Designing a minibinder against a DUF5648 domain protein

The site on this target, a DUF5648 domain-containing protein from Actinomadura, mixes lysines and arginines with leucines and aromatic rings. The chemical problem is to cover the greasy groups while leaving the charged ones with either water or a suitable partner. The binder has 65 residues, arranged as two helices joined by a loop.

Target sequence: MVNRVGAIGAVTALAVAGATLTGCGSAKPQAKKESAGNNAVAVAATTATRAKVYEFVTRSKQGYFYTTNRKEADRAKKIYKFTPTNRNLGYVSTKRFKGALTMYRLRYKHRSAYLVTLSVKERNKLVASKRFVYEGVLGYTAPTKGAGKFQLWRVSKNSWRAVTAAQARALMKQGWKLNGPLGYVWSKA

Starting binder: MKKRKYTEEEIDKAQRLVNKIVEEGDFDPEIDDFSDASFYSEEFKRMFSKALEILLDYEERKEKE

Modelled complex:
């Protein structure tokens, strides 16, 4: 009965008419030479248990890029010319734990924009649509509130963004739509 | 304006509902909110929207502490 209803939010096919408008400018970010999950830049393998979430505006300003790998963040700035937003999006766990939600990053093929999801189903559906490329795991978020944590949210309008609750409210007033939560990140490393 | 818009129990219930739906994970990111999904009942849409509002309110207030 509710199986079908378990889906989060609405379902839409972005009716982007196969235009490759952002191919050149936006393709630069991921070098495009590696299309499938190539950004194997999942959470950096470090001794630290947590990794910072870095956000950038893409060079074309058509979307946002997320990484938790410091070297990838450096390349995004220096090579791909993405602009750091320097917003505090907290830290994710670098290691899976009981109840952890996995944050996946996907790249949209039709413009320089990236999407973060917690859902294997959504990830697989988007890749199967051939409109997205799976790029790997950013890290792990907590499913419940608690001390030292705050929740990130996904909002969308012409692209997708991970934001805090106050930012979600502000963007919704500007016509962005709330997609749903991305789990709890930690305020500190 | 009072700080206690929602009880802890209401917040916890909202979080559990939303987590369950997220885990079942049938978003389409090209649909930019769940309110546009015609296959959900109106009752479900209202319930889920309320849960999201409760959580947003909680997190927003916490950010301003």
């Amino acid at each position: 009965m509710v199986n079908r209803v378990g889906a989060i939010g609405a379902v839409t096919a972005l009716a982007v008419a196969g235009a490759t408008l952002t191919g050149c400018g936006s393709a630069k970010p991921q070098a495009k030479k590696e299309s499938a999950g190539n950004n194997a830049v999942a959470v950096a393998a470090t001794t630290a248990t947590r990794a910072k979430v870095y956000e950038f505006v893409t060079r074309s300003k058509q979307g946002y890029f997320y990484t938790t790998n410091r070297k990838e963040a450096d390349r995004a700035k220096k090579i791909y010319k993405f602009t750091p937003t320097n917003r505090n999006l907290g830290y994710v766990s670098t290691k899976r734990f009981k109840g952890a939600l996995t944050m996946y990053r996907l790249r949209y093929k039709h413009r320089s924009a990236y999407l973060v999801t917690l859902s294997v189903k959504e990830r697989n559906k988007l890749v199967a649509s051939k409109r997205f490329v799976y790029e790997g795991v950013l890290g792990y978020t907590a499913p419940t509130k608690g001390a030292g944590k705050f929740q990130l949210w996904r909002v969308s309008k012409n692209s997708w963004r991970a934001v805090t609750a106050a930012q979600a409210r502000a963007l919704m007033k500007q016509g962005w739509k709330l997609n749903g939560p991305l789990g709890y990140v930690w305020s500190k490393a | 304006m009072k700080k206690r818009k929602y009880t802890e129990e209401e917040i916890d219930k909202a979080q559990r509902l939303v987590n369950k739906i997220v885990e079942e994970g049938d978003f389409d990111p090209e649909i930019d909110d769940f309110s546009d999904a015609s296959f959900y009942s109106e009752e479900f849409k209202r319930m889920f929207s309320k849960a999201l509002e409760i959580l947003l309110d909680y997190e927003e207030r916490k950010e301003k502490e």

Every structure here is a prediction, and every verdict on binding is computed from those structures rather than measured. Each candidate makes one or two swaps in the reference, the best binder so far. The first reference is the starting binder, which has no reliable placement on the target.

1. Q15P puts proline in the binder's first helix, and E63M removes a charge near the end of the second. Neither original residue has a known partner. The pair is predicted to impair binding and is dropped. The candidate has no reliable placement either. Proline lacks a backbone NH and may disrupt the helix, though its effect cannot be separated from methionine's.

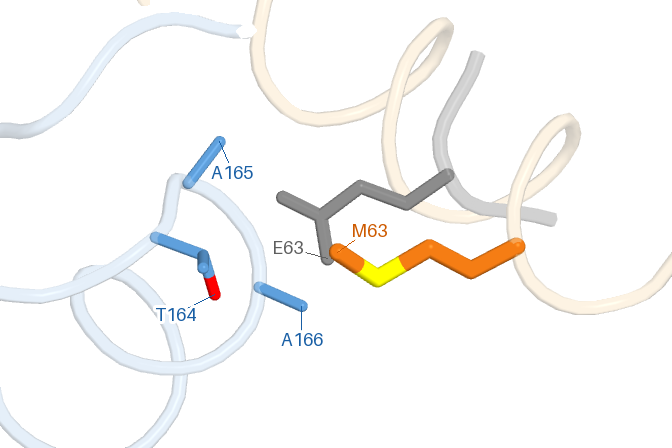
E63M near target T164, A165 and A166, with the old side chain gray, the new one orange and target residues blue, as in all the close-ups. These views use one predicted model apiece and draw its polar contacts as dashes; only those that persist from model to model count as bonds in the text.

2. F27L trades a loop aromatic for leucine, while E53A trims an acid from the second helix, both without established contacts. Predicted binding stays about level. The binder's position remains uncertain, and the reference stands.

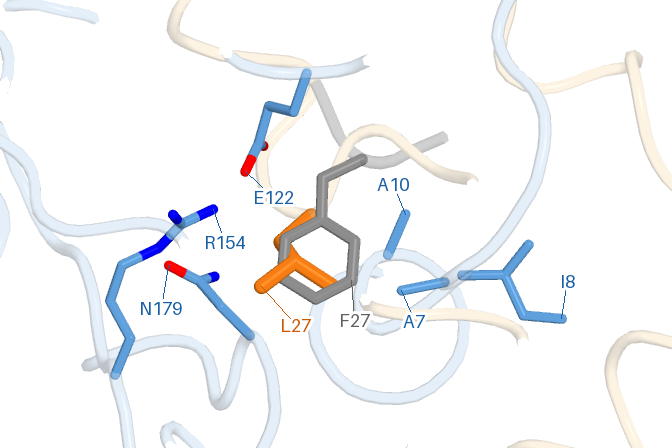
F27L with target residues including E122, R154 and N179.

3. E30D shortens a loop acid, and R61Q neutralizes a charge in the second helix. Neither site has an assignable partner. The swaps are predicted to be harmless, but no clear binding mode emerges and they are not kept.

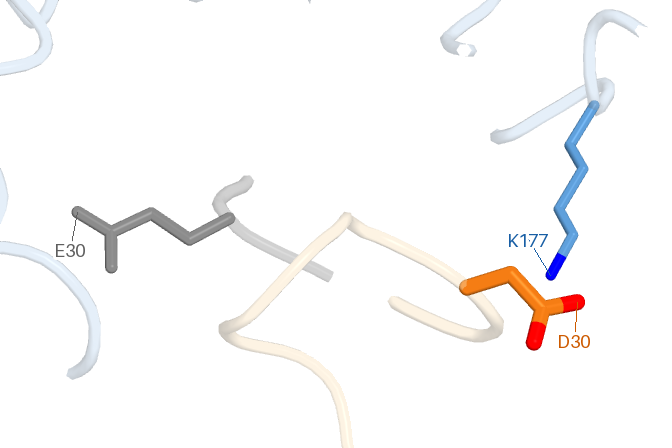
E30D beside target K177.

4. V22I adds a carbon in the first helix, and G25S gives a loop glycine a side chain. What the originals touch is unknown. The prediction is essentially unchanged, with docking still unresolved, so both are set aside.

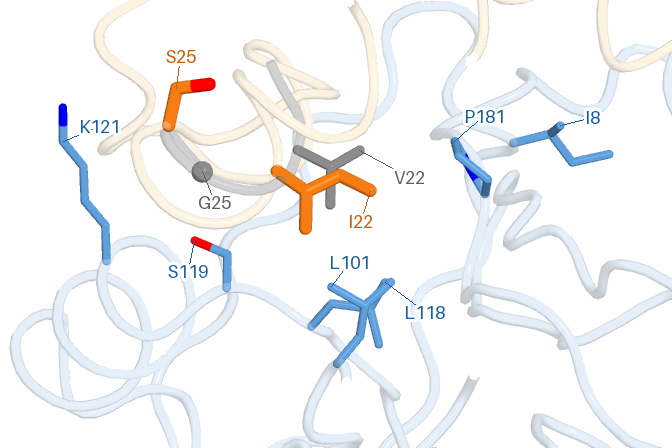
V22I and G25S with target residues including L101, L118, S119 and K121.

5. V22I now comes alone, on the same unplaced binder. It too is predicted to be neutral and is left behind. With no dependable contacts to compare, this says little about the position's preferences.

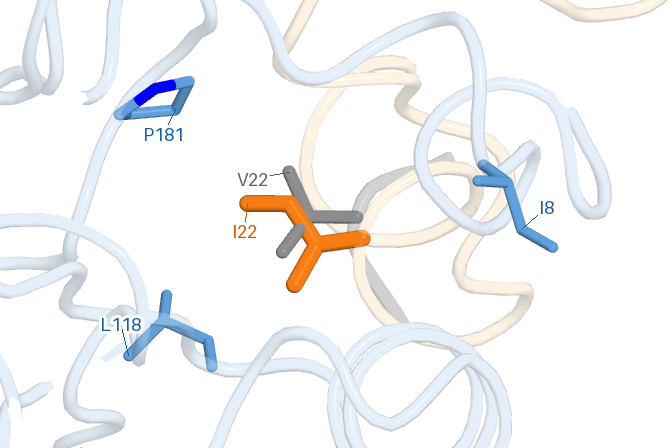
V22I near target I8, L118 and P181.

6. E8D shortens an acid early in the first helix, where no partner is established. The swap is predicted to be harmless. It preserves the charge without settling the binder's position, and the reference stays.

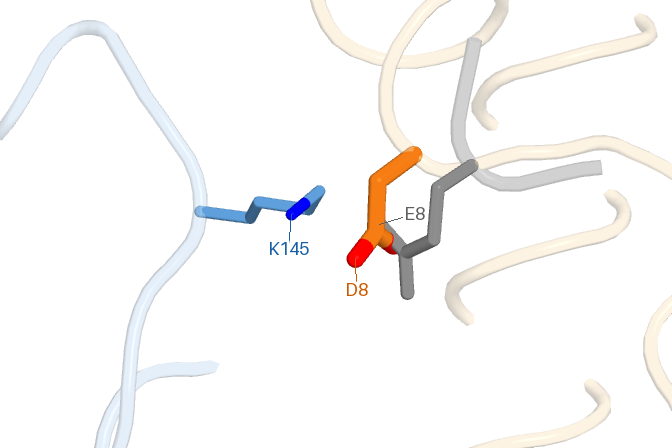
E8D beside target K145.

7. F27L and D28F move the loop's phenylalanine along by one position and remove an acid. Neither old residue has defined contacts. No real change in binding is predicted, and the candidate, still unplaced, is discarded.

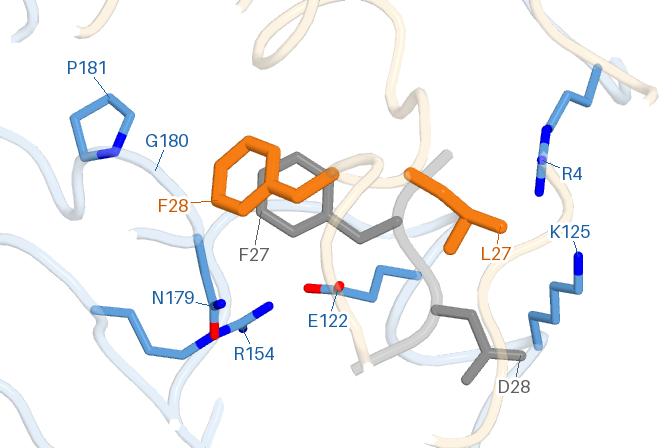
F27L and D28F with target residues including E122, K125, R154 and N179.

8. I21L reshapes a hydrophobic side chain in the first helix, and E59K reverses a charge in the second. The original contacts are unknown. Together they are predicted to be harmful, so neither is retained. An added positive charge may suit this lysine- and arginine-bearing site poorly, but there is no trustworthy complex to confirm that.

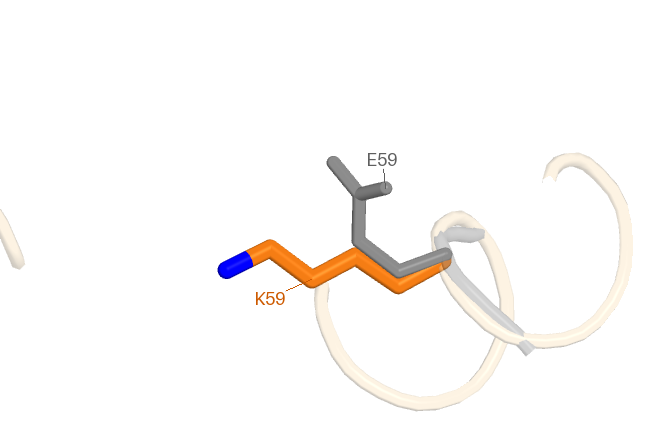
E59K, with no target residue close enough to draw.

9. E59I and E60V replace neighboring acids in the second helix, both without known partners. This candidate is predicted to impair binding and is dropped. Its placement is again uncertain. Two beta-branched residues could weaken the helix, or the lost polar groups could matter.

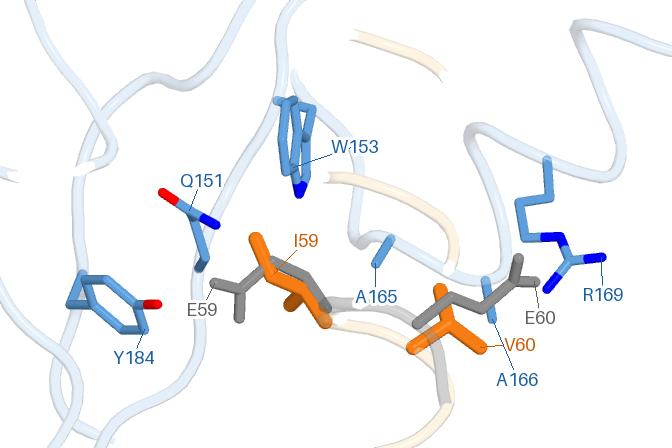
E59I and E60V with target residues including Q151, W153, R169 and Y184.

10. E63A cuts back an acid near the binder's C-terminus that has no assigned contact. The model finds it harmless but no help. A63 makes no consistent contact with the target, and the reference is unchanged.

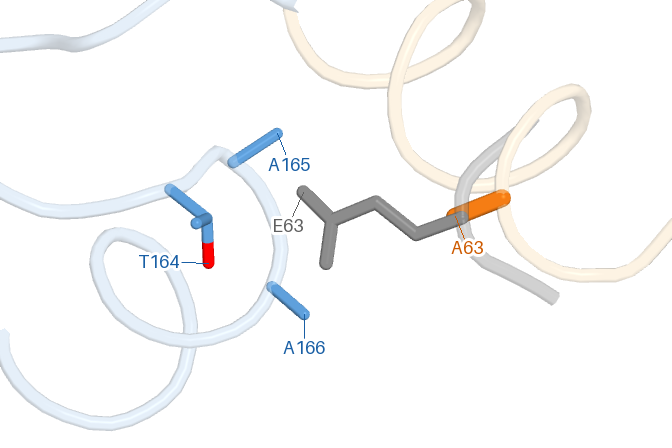
E63A near target T164, A165 and A166.

11. I11Y in the first helix and D28H in the loop introduce rings at positions with no defined partners. Predicted binding is much the same. Docking remains ambiguous, and neither swap is carried forward.

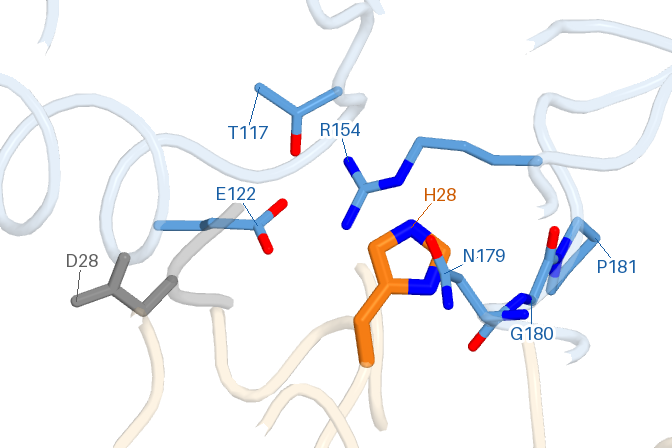
D28H with target residues including E122, R154 and N179.

12. E30D shortens one loop acid, and D32G removes the side chain of another. Neither has a known contact in the reference. The pair is predicted to improve binding and becomes the new reference. The binder now has a credible placement, with D30 forming a salt bridge to target R131 and G32 grazing target K177, L178 and N179. Glycine may let the loop bend or approach more closely. E30D brought no gain alongside R61Q in candidate 3, which hints that D32G matters, but glycine is never tested alone.

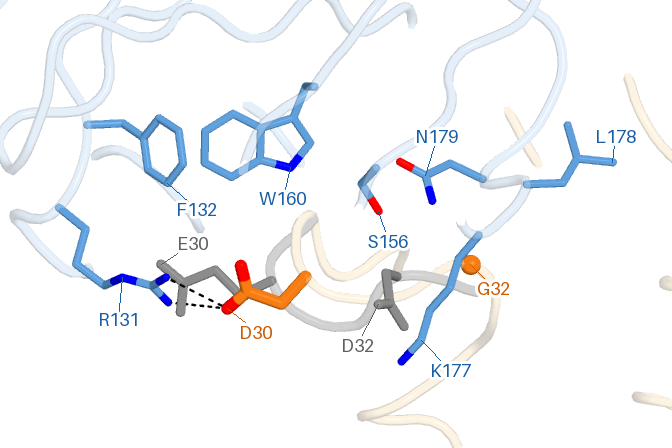
E30D and D32G with target residues including R131, K177, L178 and N179.

13. I11L and E24W both alter the first helix. In the reference, I11 rests against target K145, and E24 has a backbone hydrogen bond with target K121. The swaps are predicted to be harmful and are rejected. The binder loses its defined placement. Leucine may fit the lysine's hydrocarbon stem less well, or a bulky tryptophan may be a poor substitute for an acid near K121.

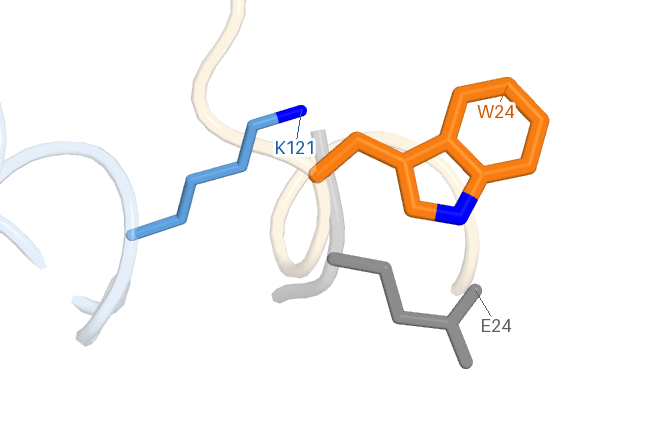
E24W beside target K121.

14. E8D returns, now with N19L, also in the first helix. E8 forms a salt bridge with target K145, while N19 lies against target P143 and hydrogen-bonds to its backbone. This combination is predicted to be helpful, and both swaps enter the reference. D8 has no persistent contact, but L19 packs against target L101 as well as P143. Elsewhere, binder Q15 and E63 pick up target T144 and T164, respectively. Leucine covering a nonpolar patch plausibly outweighs the lost polar bonds, although the two swaps are not separated in this background.

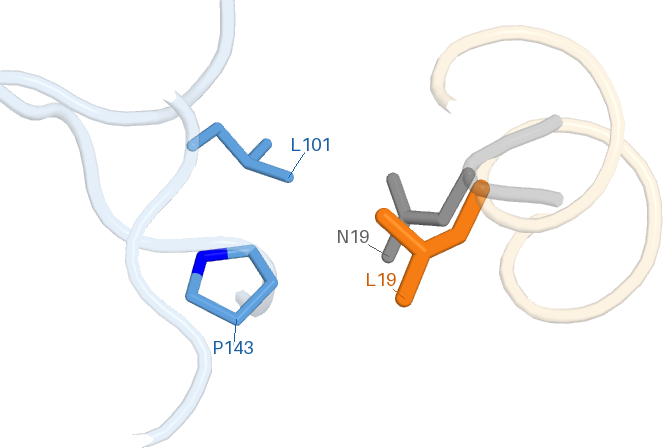
N19L with target L101 and P143.

15. I31K puts a positive charge in the loop, replacing an isoleucine that makes no lasting target contact. It is predicted to improve binding greatly and is adopted. K31 only brushes target K177, which does not explain the gain. The whole binder shifts, however, and D8 now packs and forms a salt bridge with target K145, while binder R4 comes near that same positive charge. Binder Q15 loses target T144 and Y184, and binder E23 leaves target L101. Perhaps lysine suits an exposed position in an acidic loop and favors a better seating.

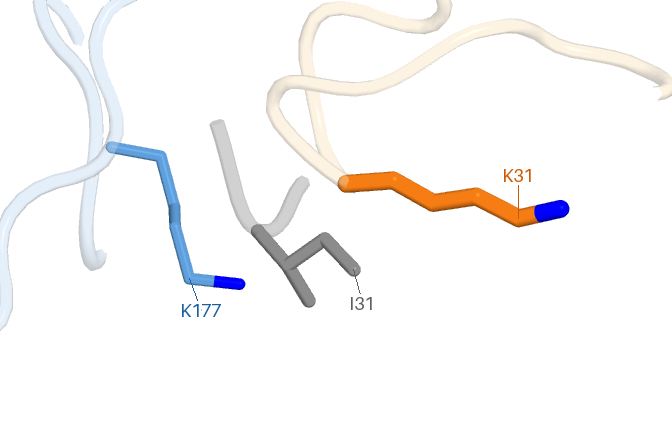
I31K beside target K177.

16. L55Y and E59Y place two tyrosines in the second helix. L55 packs against target W153, while E59 contacts target Q151, A165 and Y184, hydrogen-bonding to the last. Binding is predicted to be severely impaired, and the reference stays. The candidate no longer docks in a reliable way. The rings probably crowd a surface that is already closely fitted, though either could be responsible.

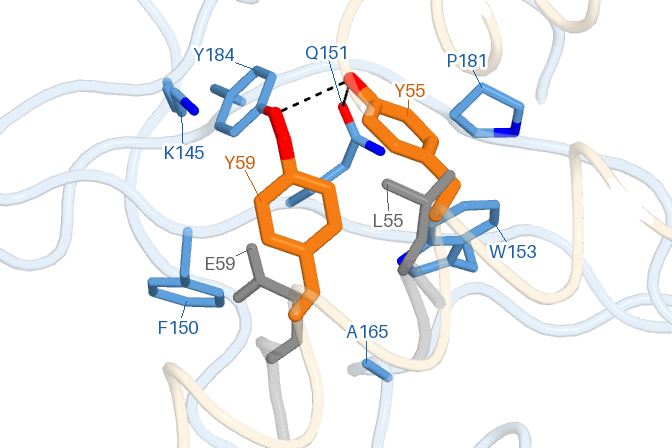
L55Y and E59Y with target residues including Q151, W153, A165 and Y184.

17. E23Q in the first helix and E59N in the second replace acids with amides. E23 has a backbone hydrogen bond with target S119, and E59 sits against target Q151, A165 and Y184. The pair is predicted to improve binding and becomes the reference. Q23 keeps the backbone bond, while N59 hydrogen-bonds to target Q151, W153 and Y184. Binder E63 packs against target T164 and A165, and binder R4 moves away from target K145. Backbone-mediated bonds from binder G25 to target K125 and binder K62 to target K149 disappear. A short amide that both donates and accepts hydrogen bonds may suit position 59, consistent with the predicted losses for pairs containing lysine, isoleucine or tyrosine there. Still, E23Q may share the credit.

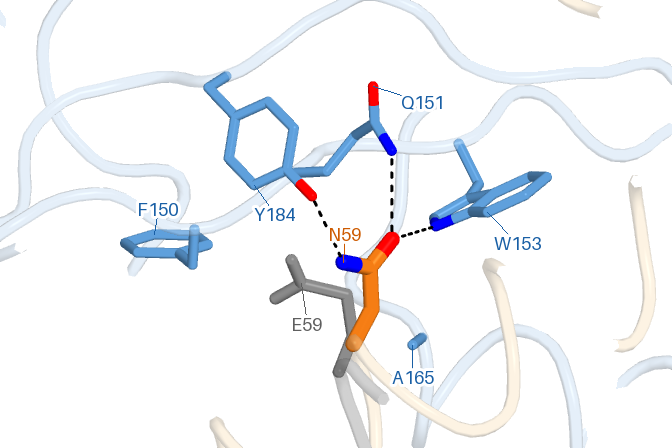
E59N with target residues including Q151, W153 and Y184.

Candidate 17 is the best design overall, carrying E8D, N19L, E23Q, E30D, I31K, D32G and E59N. Its interface is modelled with confidence, and it is predicted to bind far better than the start.

Final binder: MKKRKYTDEEIDKAQRLVLKIVQEGDFDPDKGDFSDASFYSEEFKRMFSKALEILLDYNERKEKE

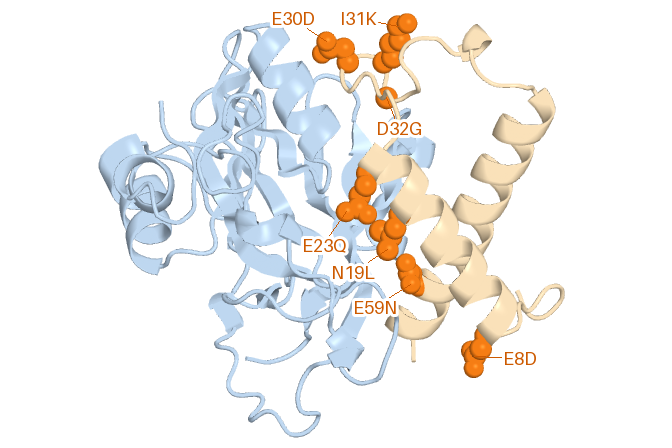
The final complex, with the target pale blue, the binder pale orange and side chains that differ from the start as orange spheres.

The predictions favor a binder that offers acids to the target's positive residues. Binder D8 and D12 pair with target K145, D26 with target K125, D30 with target R131, and E53 and E60 with target R169.

They also favor modest hydrophobic side chains on the nonpolar patches. Binder L19 covers target L101 and P143, and binder P29 meets target L115, L126 and W160. Binder L52, L55 and L56 gather on target W153, while binder I11 and Y58 lie against target K145. Many of these contacts are never tested individually.

At binder position 59, the preferred side chain is a small amide facing target Q151, W153 and Y184. In the loop, the predictions favor glycine at 32 and lysine at 31, although neither makes much contact.

The combinations to avoid, as modelled, are tyrosines at 55 and 59, beta-branched residues at 59 and 60, K59 with L21, W24 with L11, and P15 with M63. Each is tested only as a pair, so the warning belongs to the pair.